# A nanobody against an Mrr-like N-terminal domain

One leucine on a helix of the target touches three phenylalanines of the starting nanobody, marking a hydrophobic patch bordered by polar side chains and exposed backbone. The target is a restriction system protein from Nitrospirota that contains an Mrr-like N-terminal domain. Every structure and binding effect described here is a computational prediction, with no experimental measurement behind it.

Target sequence: MRTWYSTVILALNYKGGRSVDLQDIYSGIHRYRTLSDHDCEPHPKYQQENYKHTTRSVLAKLKKYGFVSNPYRAVYSLTEKSTKHLAAFETDRYGRSAGAEISVEELIERFALARESSAT

Starting nanobody: QVQLVESGGGLVQAGGSLRLSCAASGSIDNIFSMGWYRQAPGKQRELVAAILSNGITNYADSVKGRFTISRDNAKNTVYLQMNSLKPGDTAVYYCNLVLLRGNIFKFYWGQGTQVTVSS

Structure prediction before any mutation:
Amino acid sequence: MRTWYSTVILALNYKGGRSVDLQDIYSGIHRYRTLSDHDCEPHPKYQQENYKHTTRSVLAKLKKYGFVSNPYRAVYSLTEKSTKHLAAFETDRYGRSAGAEISVEELIERFALARESSAT
Amino acid sequence: QVQLVESGGGLVQAGGSLRLSCAASGSIDNIFSMGWYRQAPGKQRELVAAILSNGITNYADSVKGRFTISRDNAKNTVYLQMNSLKPGDTAVYYCNLVLLRGNIFKFYWGQGTQVTVSS
Repeated sequence: MRTWYSTVILALNYKGGRSVDLQDIYSGIHRYRTLSDHDCEPHPKYQQENYKHTTRSVLAKLKKYGFVSNPYRAVYSLTEKSTKHLAAFETDRYGRSAGAEISVEELIERFALARESSAT
Repeated sequence: QVQLVESGGGLVQAGGSLRLSCAASGSIDNIFSMGWYRQAPGKQRELVAAILSNGITNYADSVKGRFTISRDNAKNTVYLQMNSLKPGDTAVYYCNLVLLRGNIFKFYWGQGTQVTVSS
């Protein structure tokens, strides 16, 4: 099953993943997730659909962990650090195994741990 | 079902150049990245360069300014231009493909091509 983290990353990647406007990320969500009635209802505080609020919350967490960057207001990009964390996983656990795998959720956890270690 | 074929390795004197190529074929959808890793004898495989589907590149610090990764999307082919080669660049270079399927990153590897830089 696809999580909100993987949904947002797929929407970013499909839209090119570099300097992607937030509105384009929103439009990409439908491609990778079936939205519930709640997702489509207005958020009581923010006056937008709940899924857009969820998308921004996920982007903020992905930014905190270094998976995405926010170079301009409402513009997001995947970072090159994603490839470094994938490389570290491959090097540490599975070697040169064909079909090696890691979930998006596990990769994000590695970002979180790495950020804690390097924070001063 | 996914195949990666590298070419372009060889023996070169320090200061020289090589260009590696890697063509991907088979069931290739939702490409997240393509790239190159290298492994010297007795060492762990390390990332050399990667290019995300969006064109963003990542380089190991030891190769920045000397190596350039590029991609031909129409051919699902990635290239590594290696300039100003040093003996420390000697390794087996492996092409890498990462697909994002559902919530899972899947890794695929080429057979490797030897690069030897003589002093």

Residues are numbered sequentially along each chain, not by an antibody scheme. The leucine is target L86, and its partners are binder F32 in the CDR1 loop and F105 and F107 in CDR3. CDR2 lies across target N13, R18 and T83, while the framework meets target A87 to T91. Each step mutates the reference, the best design so far, and is compared with it.

## The polar border

Step 1, N30D in CDR1, is predicted to leave binding about the same. Binder N30 has no steady contact, whereas the aspartate rests against target L10 and hydrogen-bonds to target Y32. The cost of taking a carboxylate out of water may offset these gains. The starting design remains the reference.

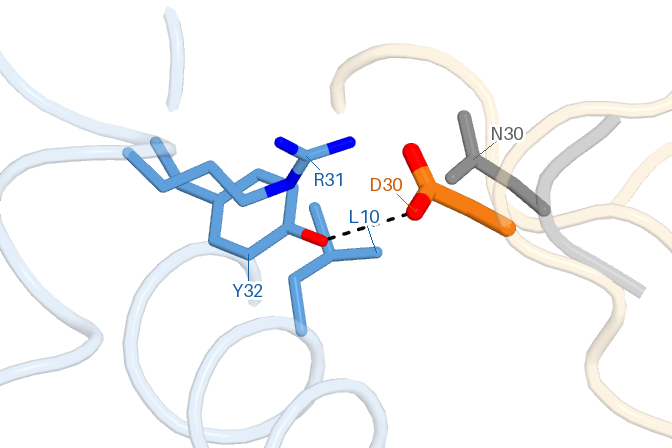
N30D near target L10, R31 and Y32, with the old side chain gray, the new one orange and target residues blue. The close-ups each come from a single predicted structure, whose polar contacts are dashed; the discussion ignores those that don't recur across predictions.

Step 2, N103K in CDR3, is predicted to diminish binding and is set aside. The asparagine pairs its backbone with target V104 and hydrogen-bonds to target E105. Lysine keeps the backbone pairing and touches target T3, but loses the E105 bond without forming a salt bridge. A short, well-placed amide seems to suit this spot better than a long, oppositely charged chain.

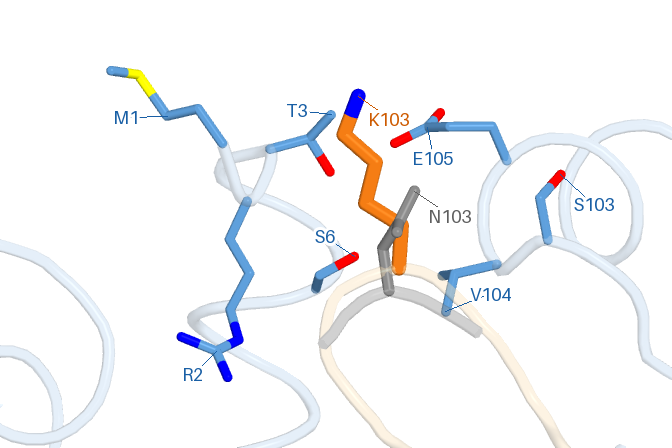
N103K near target T3, V104 and E105.

Step 3, S53T in CDR2, is about level with the reference by the score and is not kept. Both hydroxyl-bearing residues hydrogen-bond to target N13, so the extra methyl group changes little locally. New contacts from binder N30 and L100 to target L10 and I9, respectively, bring no evident advantage.

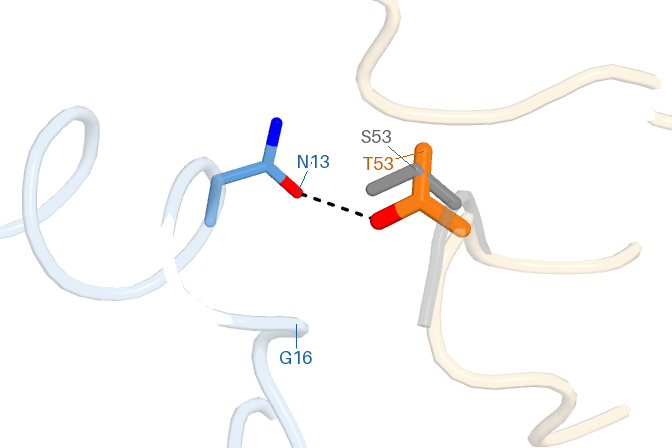
S53T beside target N13 and G16.

## CDR3 and the patch around target L86

Step 4 combines L52M in CDR2 with F105Y and F107Y in CDR3, and is predicted to destabilize the complex severely. In the reference, binder L52 covers target T83, F105 sits among target L86, I102, V104 and L107, and F107 lies on target L86, F89 and E90. The variant has no reliable docked structure and is dropped. Hydroxyls may be unwelcome on this greasy surface, but the three effects cannot be separated.

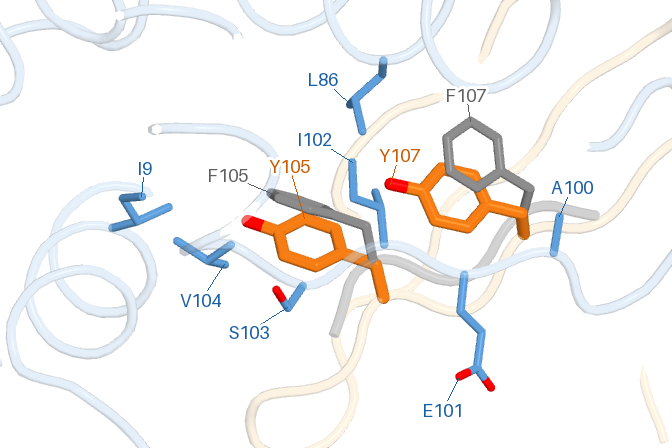
F105Y and F107Y laid onto the reference pose, near target L86, I102 and V104.

Step 5, N103I, is far inferior by the score and is discarded. No dependable pose emerges, so its contacts are unknown. Like lysine, isoleucine cannot reproduce the amide's interaction with target E105, and its branching close to the main chain may also disturb the pairing with target V104.

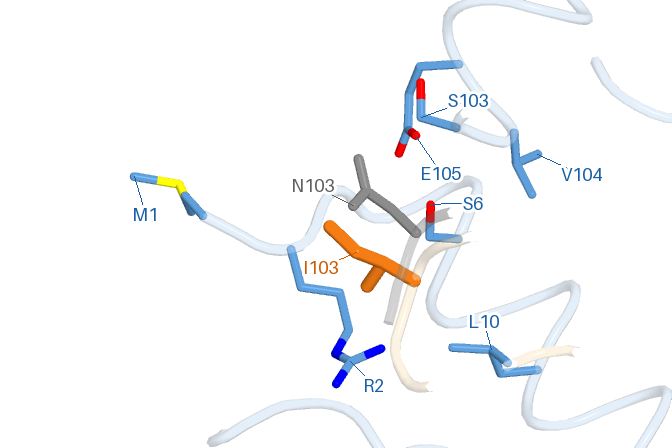
N103I near target S6, V104 and E105.

Step 6, F105Y alone, is predicted to diminish binding, so phenylalanine stays. Tyrosine retains the same hydrophobic neighbors and the backbone bond to target I102, but its hydroxyl gains no partner. Nearby, binder F32 loses touch with target L78. The pocket apparently accommodates the ring but charges a price for the added polar group.

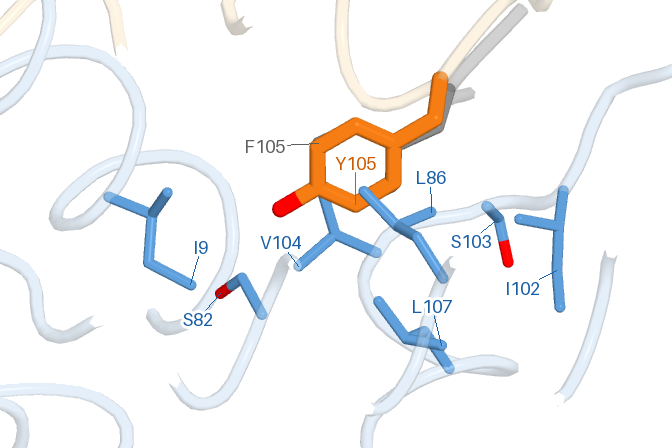
F105Y among target L86, I102, V104 and L107.

Step 7 joins N54E and I56N in CDR2 with F105L, and a steep fall in binding is predicted. Binder N54 had bonded to the backbone of target G17, and I56 had rested on target R18 and E80. Lengthening the first, making the second polar and removing the ring at 105 leaves no credible pose. Any of these could be responsible, and none is kept.

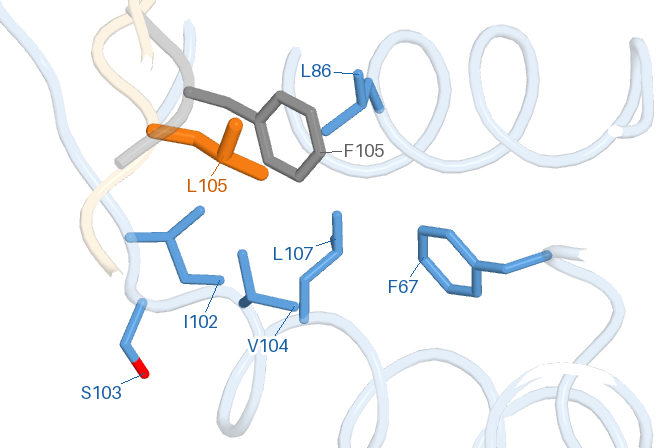
F105L near target F67, L86, V104 and L107.

Step 8, I31P in CDR1 with F105I and F107L, is predicted to destabilize the complex greatly and is rejected. Binder I31 bonds to target N13 through its backbone, which proline would constrain and deprive of its amide hydrogen. Both CDR3 rings over target L86 also give way to smaller side chains. With the binder's placement uncertain, these remain possible causes only.

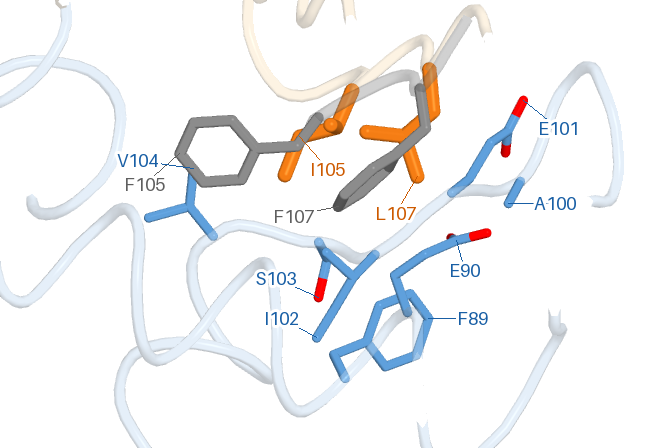
F105I and F107L laid onto the reference pose, near target F89, E90, I102 and V104.

Step 9, made of L52S, N103S and F105I, falls far below the reference by the score. All three side chains shrink, plausibly uncovering target T83, falling short of target E105 and underfilling the pocket beside target L86. There is no trustworthy structure to check this against, and the reference stands.

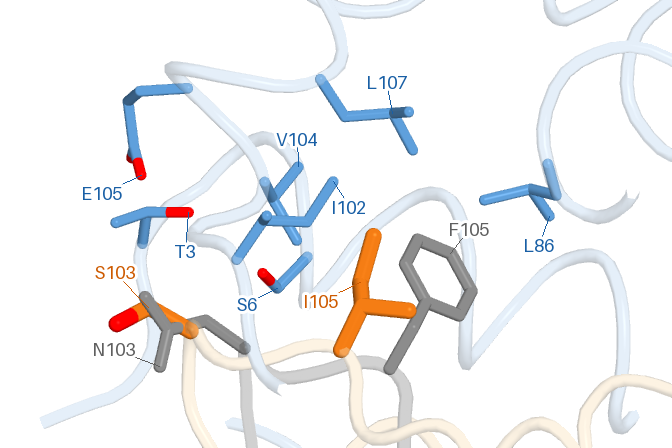
F105I and N103S near target L86, I102, V104 and E105.

## CDR1 and its neighboring loops

Step 10 brings together N30D, F32Y and N54D, and is predicted to stabilize the complex. Binder Y32 still lies on target S82 and L86, and although it loses target L78, it adds a hydrogen bond to S82. Unlike tyrosine at 105, this ring finds a polar partner. Binder D54 shifts its hydrogen bond from the backbone of target G17 to that of R18, while D30 makes no steady contact.

N30D alone made little difference, which points toward the other two mutations without singling out either. All three enter the new reference.

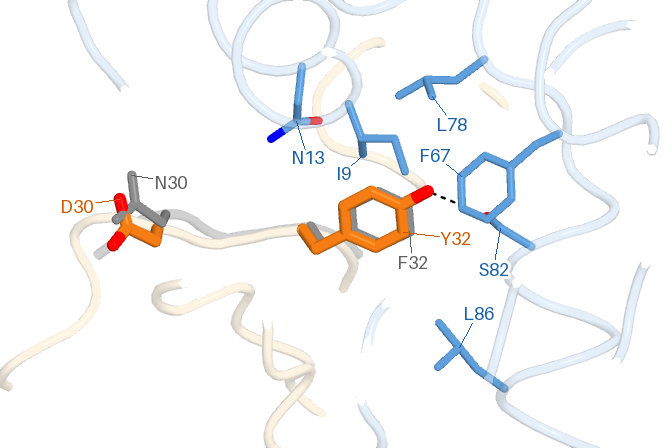
F32Y and N30D, with target N13, L78, S82 and L86.

Step 11, I56L with L100I and F105E, is predicted to diminish binding sharply and is not adopted. The two isomer swaps reshape side chains that touch target E80 (binder 56) and target L10 and V104 (binder 100, in CDR3). Glutamate at 105 would put a charge among hydrocarbon groups. That is the likeliest problem chemically, though it is not isolated and the docking is unresolved.

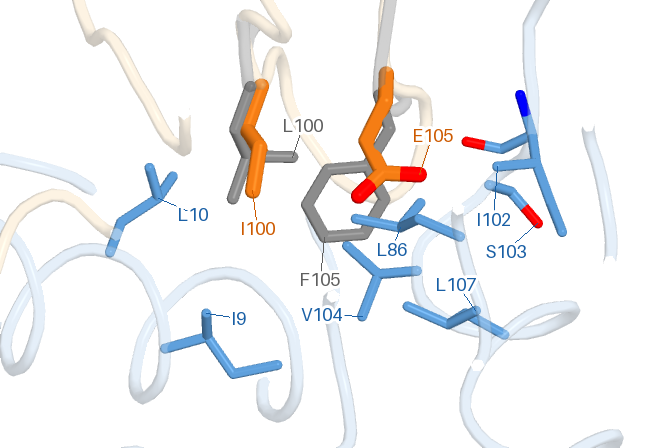
F105E and L100I laid onto the reference pose, near target L10, L86 and V104.

Step 12, F105L by itself, is predicted to destabilize the complex heavily, and the reference is unchanged. Even this single swap leaves no convincing pose. Leucine is hydrophobic, so the pocket formed by target L86, I102, V104 and L107 seems to need the size and flat shape of a ring as well. This mutation could have been enough to account for step 7.

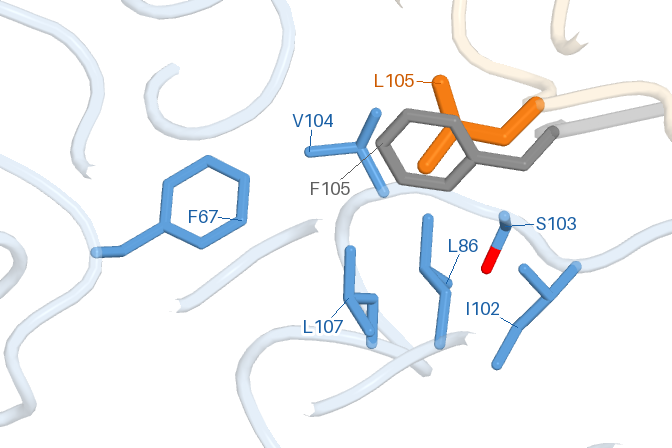
F105L with target L86, I102, V104 and L107.

Step 13 combines Y32A, L52F and N103L, and is much inferior by the score. It removes the ring and hydroxyl facing target S82, adds bulk over target T83 and takes away the amide serving target E105. The binder cannot be placed with confidence, so the loss is not assignable to one mutation. None is carried forward.

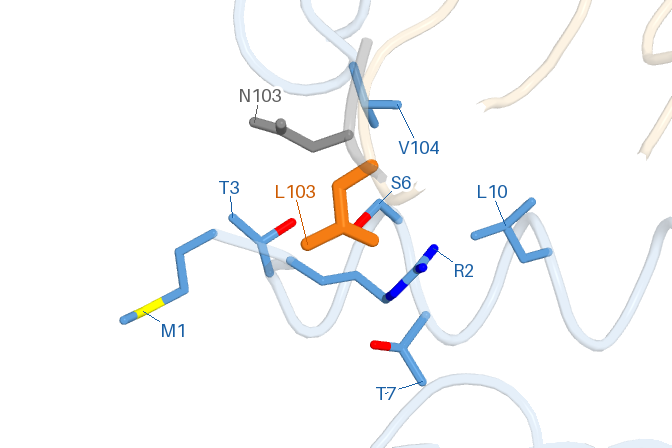
N103L laid onto the reference pose, near target T3, S6 and V104.

## CDR2, from target N13 to T83

Step 14, S53G, is predicted to boost binding and becomes the reference. Glycine bonds to target N13 through its backbone, replacing the serine's hydrogen bond. Binder Y32 gains a backbone bond to N13 and a contact with target I9, and the backbone of binder D29 bonds to target Y32. Meanwhile, binder D54 lets go of target G17 and R18. Removing the side chain may let CDR1 and CDR2 settle more closely around N13, which threonine would not allow.

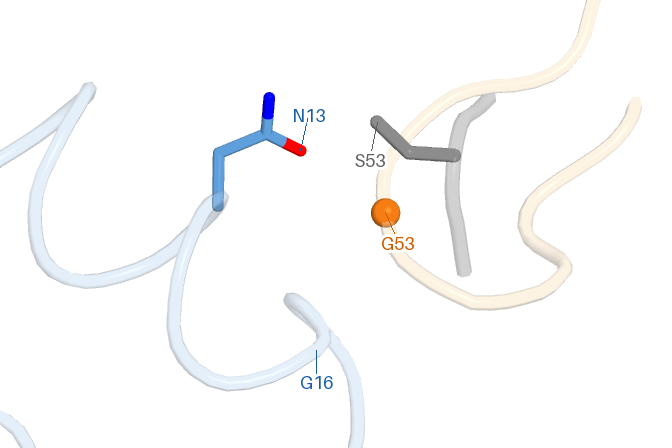
S53G beside target N13 and G16.

Step 15, with A50S and G53I in CDR2 and G102N in CDR3, is predicted to weaken binding substantially. Binder S50 only grazes target T83, against which alanine sat snugly. Binder I53 presses on target N13 instead of bonding to it, and N102 loses the glycine's backbone bond to target S6. Small residues seem to suit these close approaches, although their separate shares are unknown. The variant is dropped.

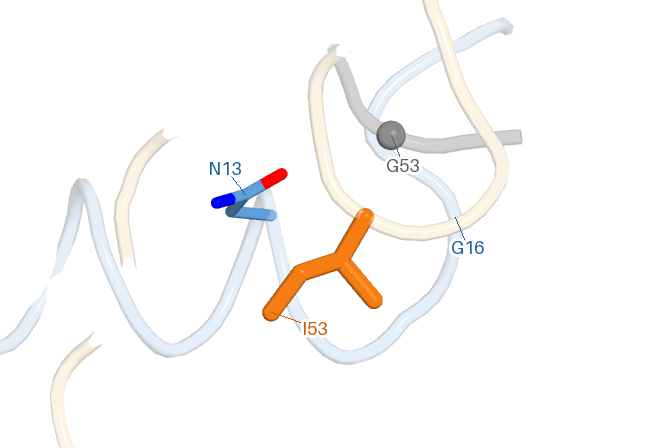
G53I beside target N13 and G16.

Step 16, L52K, is predicted to destabilize the complex markedly, so leucine is retained. Lysine leaves target T83 and merely brushes target E80, with no salt bridge. Binder A50 also loses T83, and binder Y32 no longer packs against target S82. The compact, nonpolar leucine probably helps seat its neighbors on this helix.

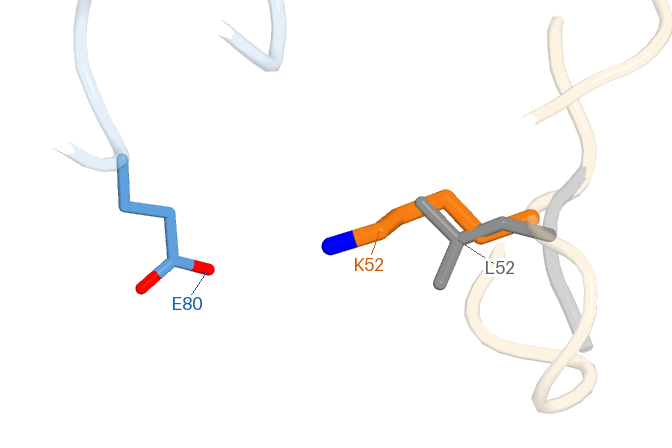
L52K near target E80, with the old binder laid onto the new pose.

Step 17, T57P in CDR2, proves far inferior by the score and is not kept. Threonine hardly reaches target E80, and proline hardly reaches target R18, so direct contacts do not explain the result. Binder A50 and Y32 lose their packing on target T83 and S82, respectively, though binder F107 gains contacts. Proline may distort the backbone that positions CDR2.

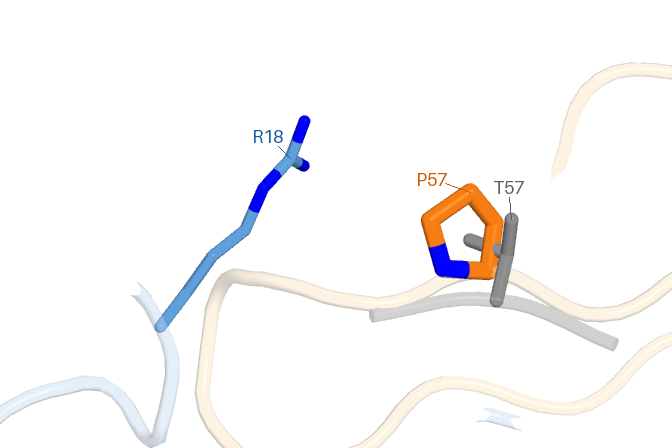
T57P near target R18.

Step 18 combines G53D with I104F and F107D in CDR3, and is predicted to diminish binding drastically. It adds a charge beside target N13, enlarges the residue lying on target E101 and S103, and swaps a ring for a carboxylate next to target L86, F89 and E90. Repulsion from E90 is plausible, but no well-defined pose is available to confirm it. The mutations are discarded.

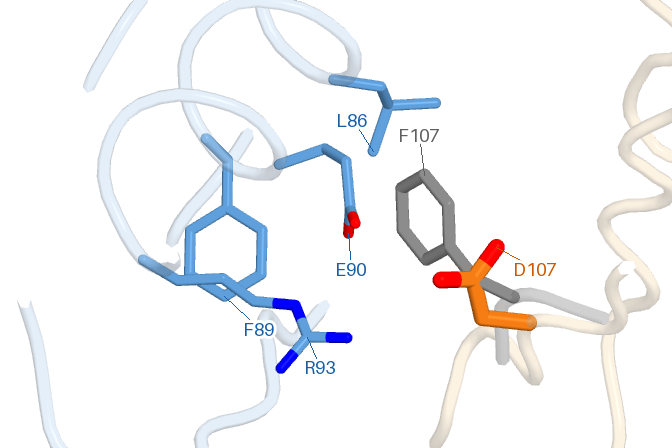
F107D laid onto the reference pose, near target L86, F89, E90 and R93.

## The interface as a whole

The best design is that of step 14, carrying N30D, F32Y, S53G and N54D. It is far superior to the start by the score, and its interface is predicted with confidence.

Final nanobody: QVQLVESGGGLVQAGGSLRLSCAASGSIDDIYSMGWYRQAPGKQRELVAAILGDGITNYADSVKGRFTISRDNAKNTVYLQMNSLKPGDTAVYYCNLVLLRGNIFKFYWGQGTQVTVSS

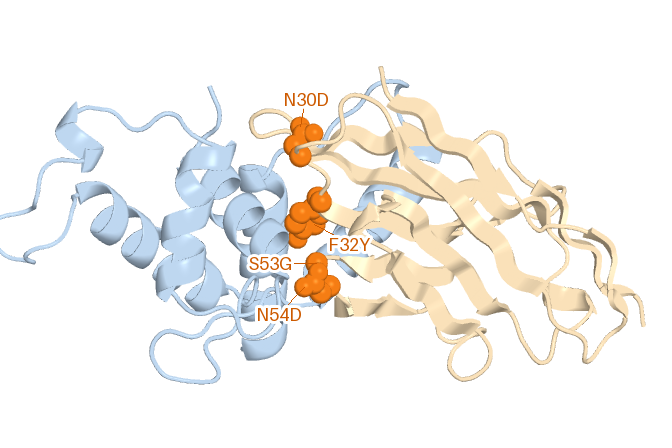
The final complex, with the target pale blue, the binder pale orange and side chains that differ from the start as orange spheres.

The predictions favor aromatic cover for target L86. Binder 105 has the clearest requirement: phenylalanine, since tyrosine is inferior and leucine far more so. Phenylalanine at 107 and tyrosine at 32, whose hydroxyl can reach target S82, complete the patch, though neither is tested alone.

Around that patch, the predictions favor asparagine at binder 103 to meet target E105 while its backbone pairs with target V104, leucine at 52 over target T83, and glycine at 53 beside target N13. The aspartates at 30 and 54 are compatible with this arrangement, but have no demonstrated benefit of their own. The changes to avoid are losing the ring at 105, placing lysine or isoleucine at 103, introducing lysine at 52 and putting proline at 57, a position that appears to matter despite making almost no contact with the target.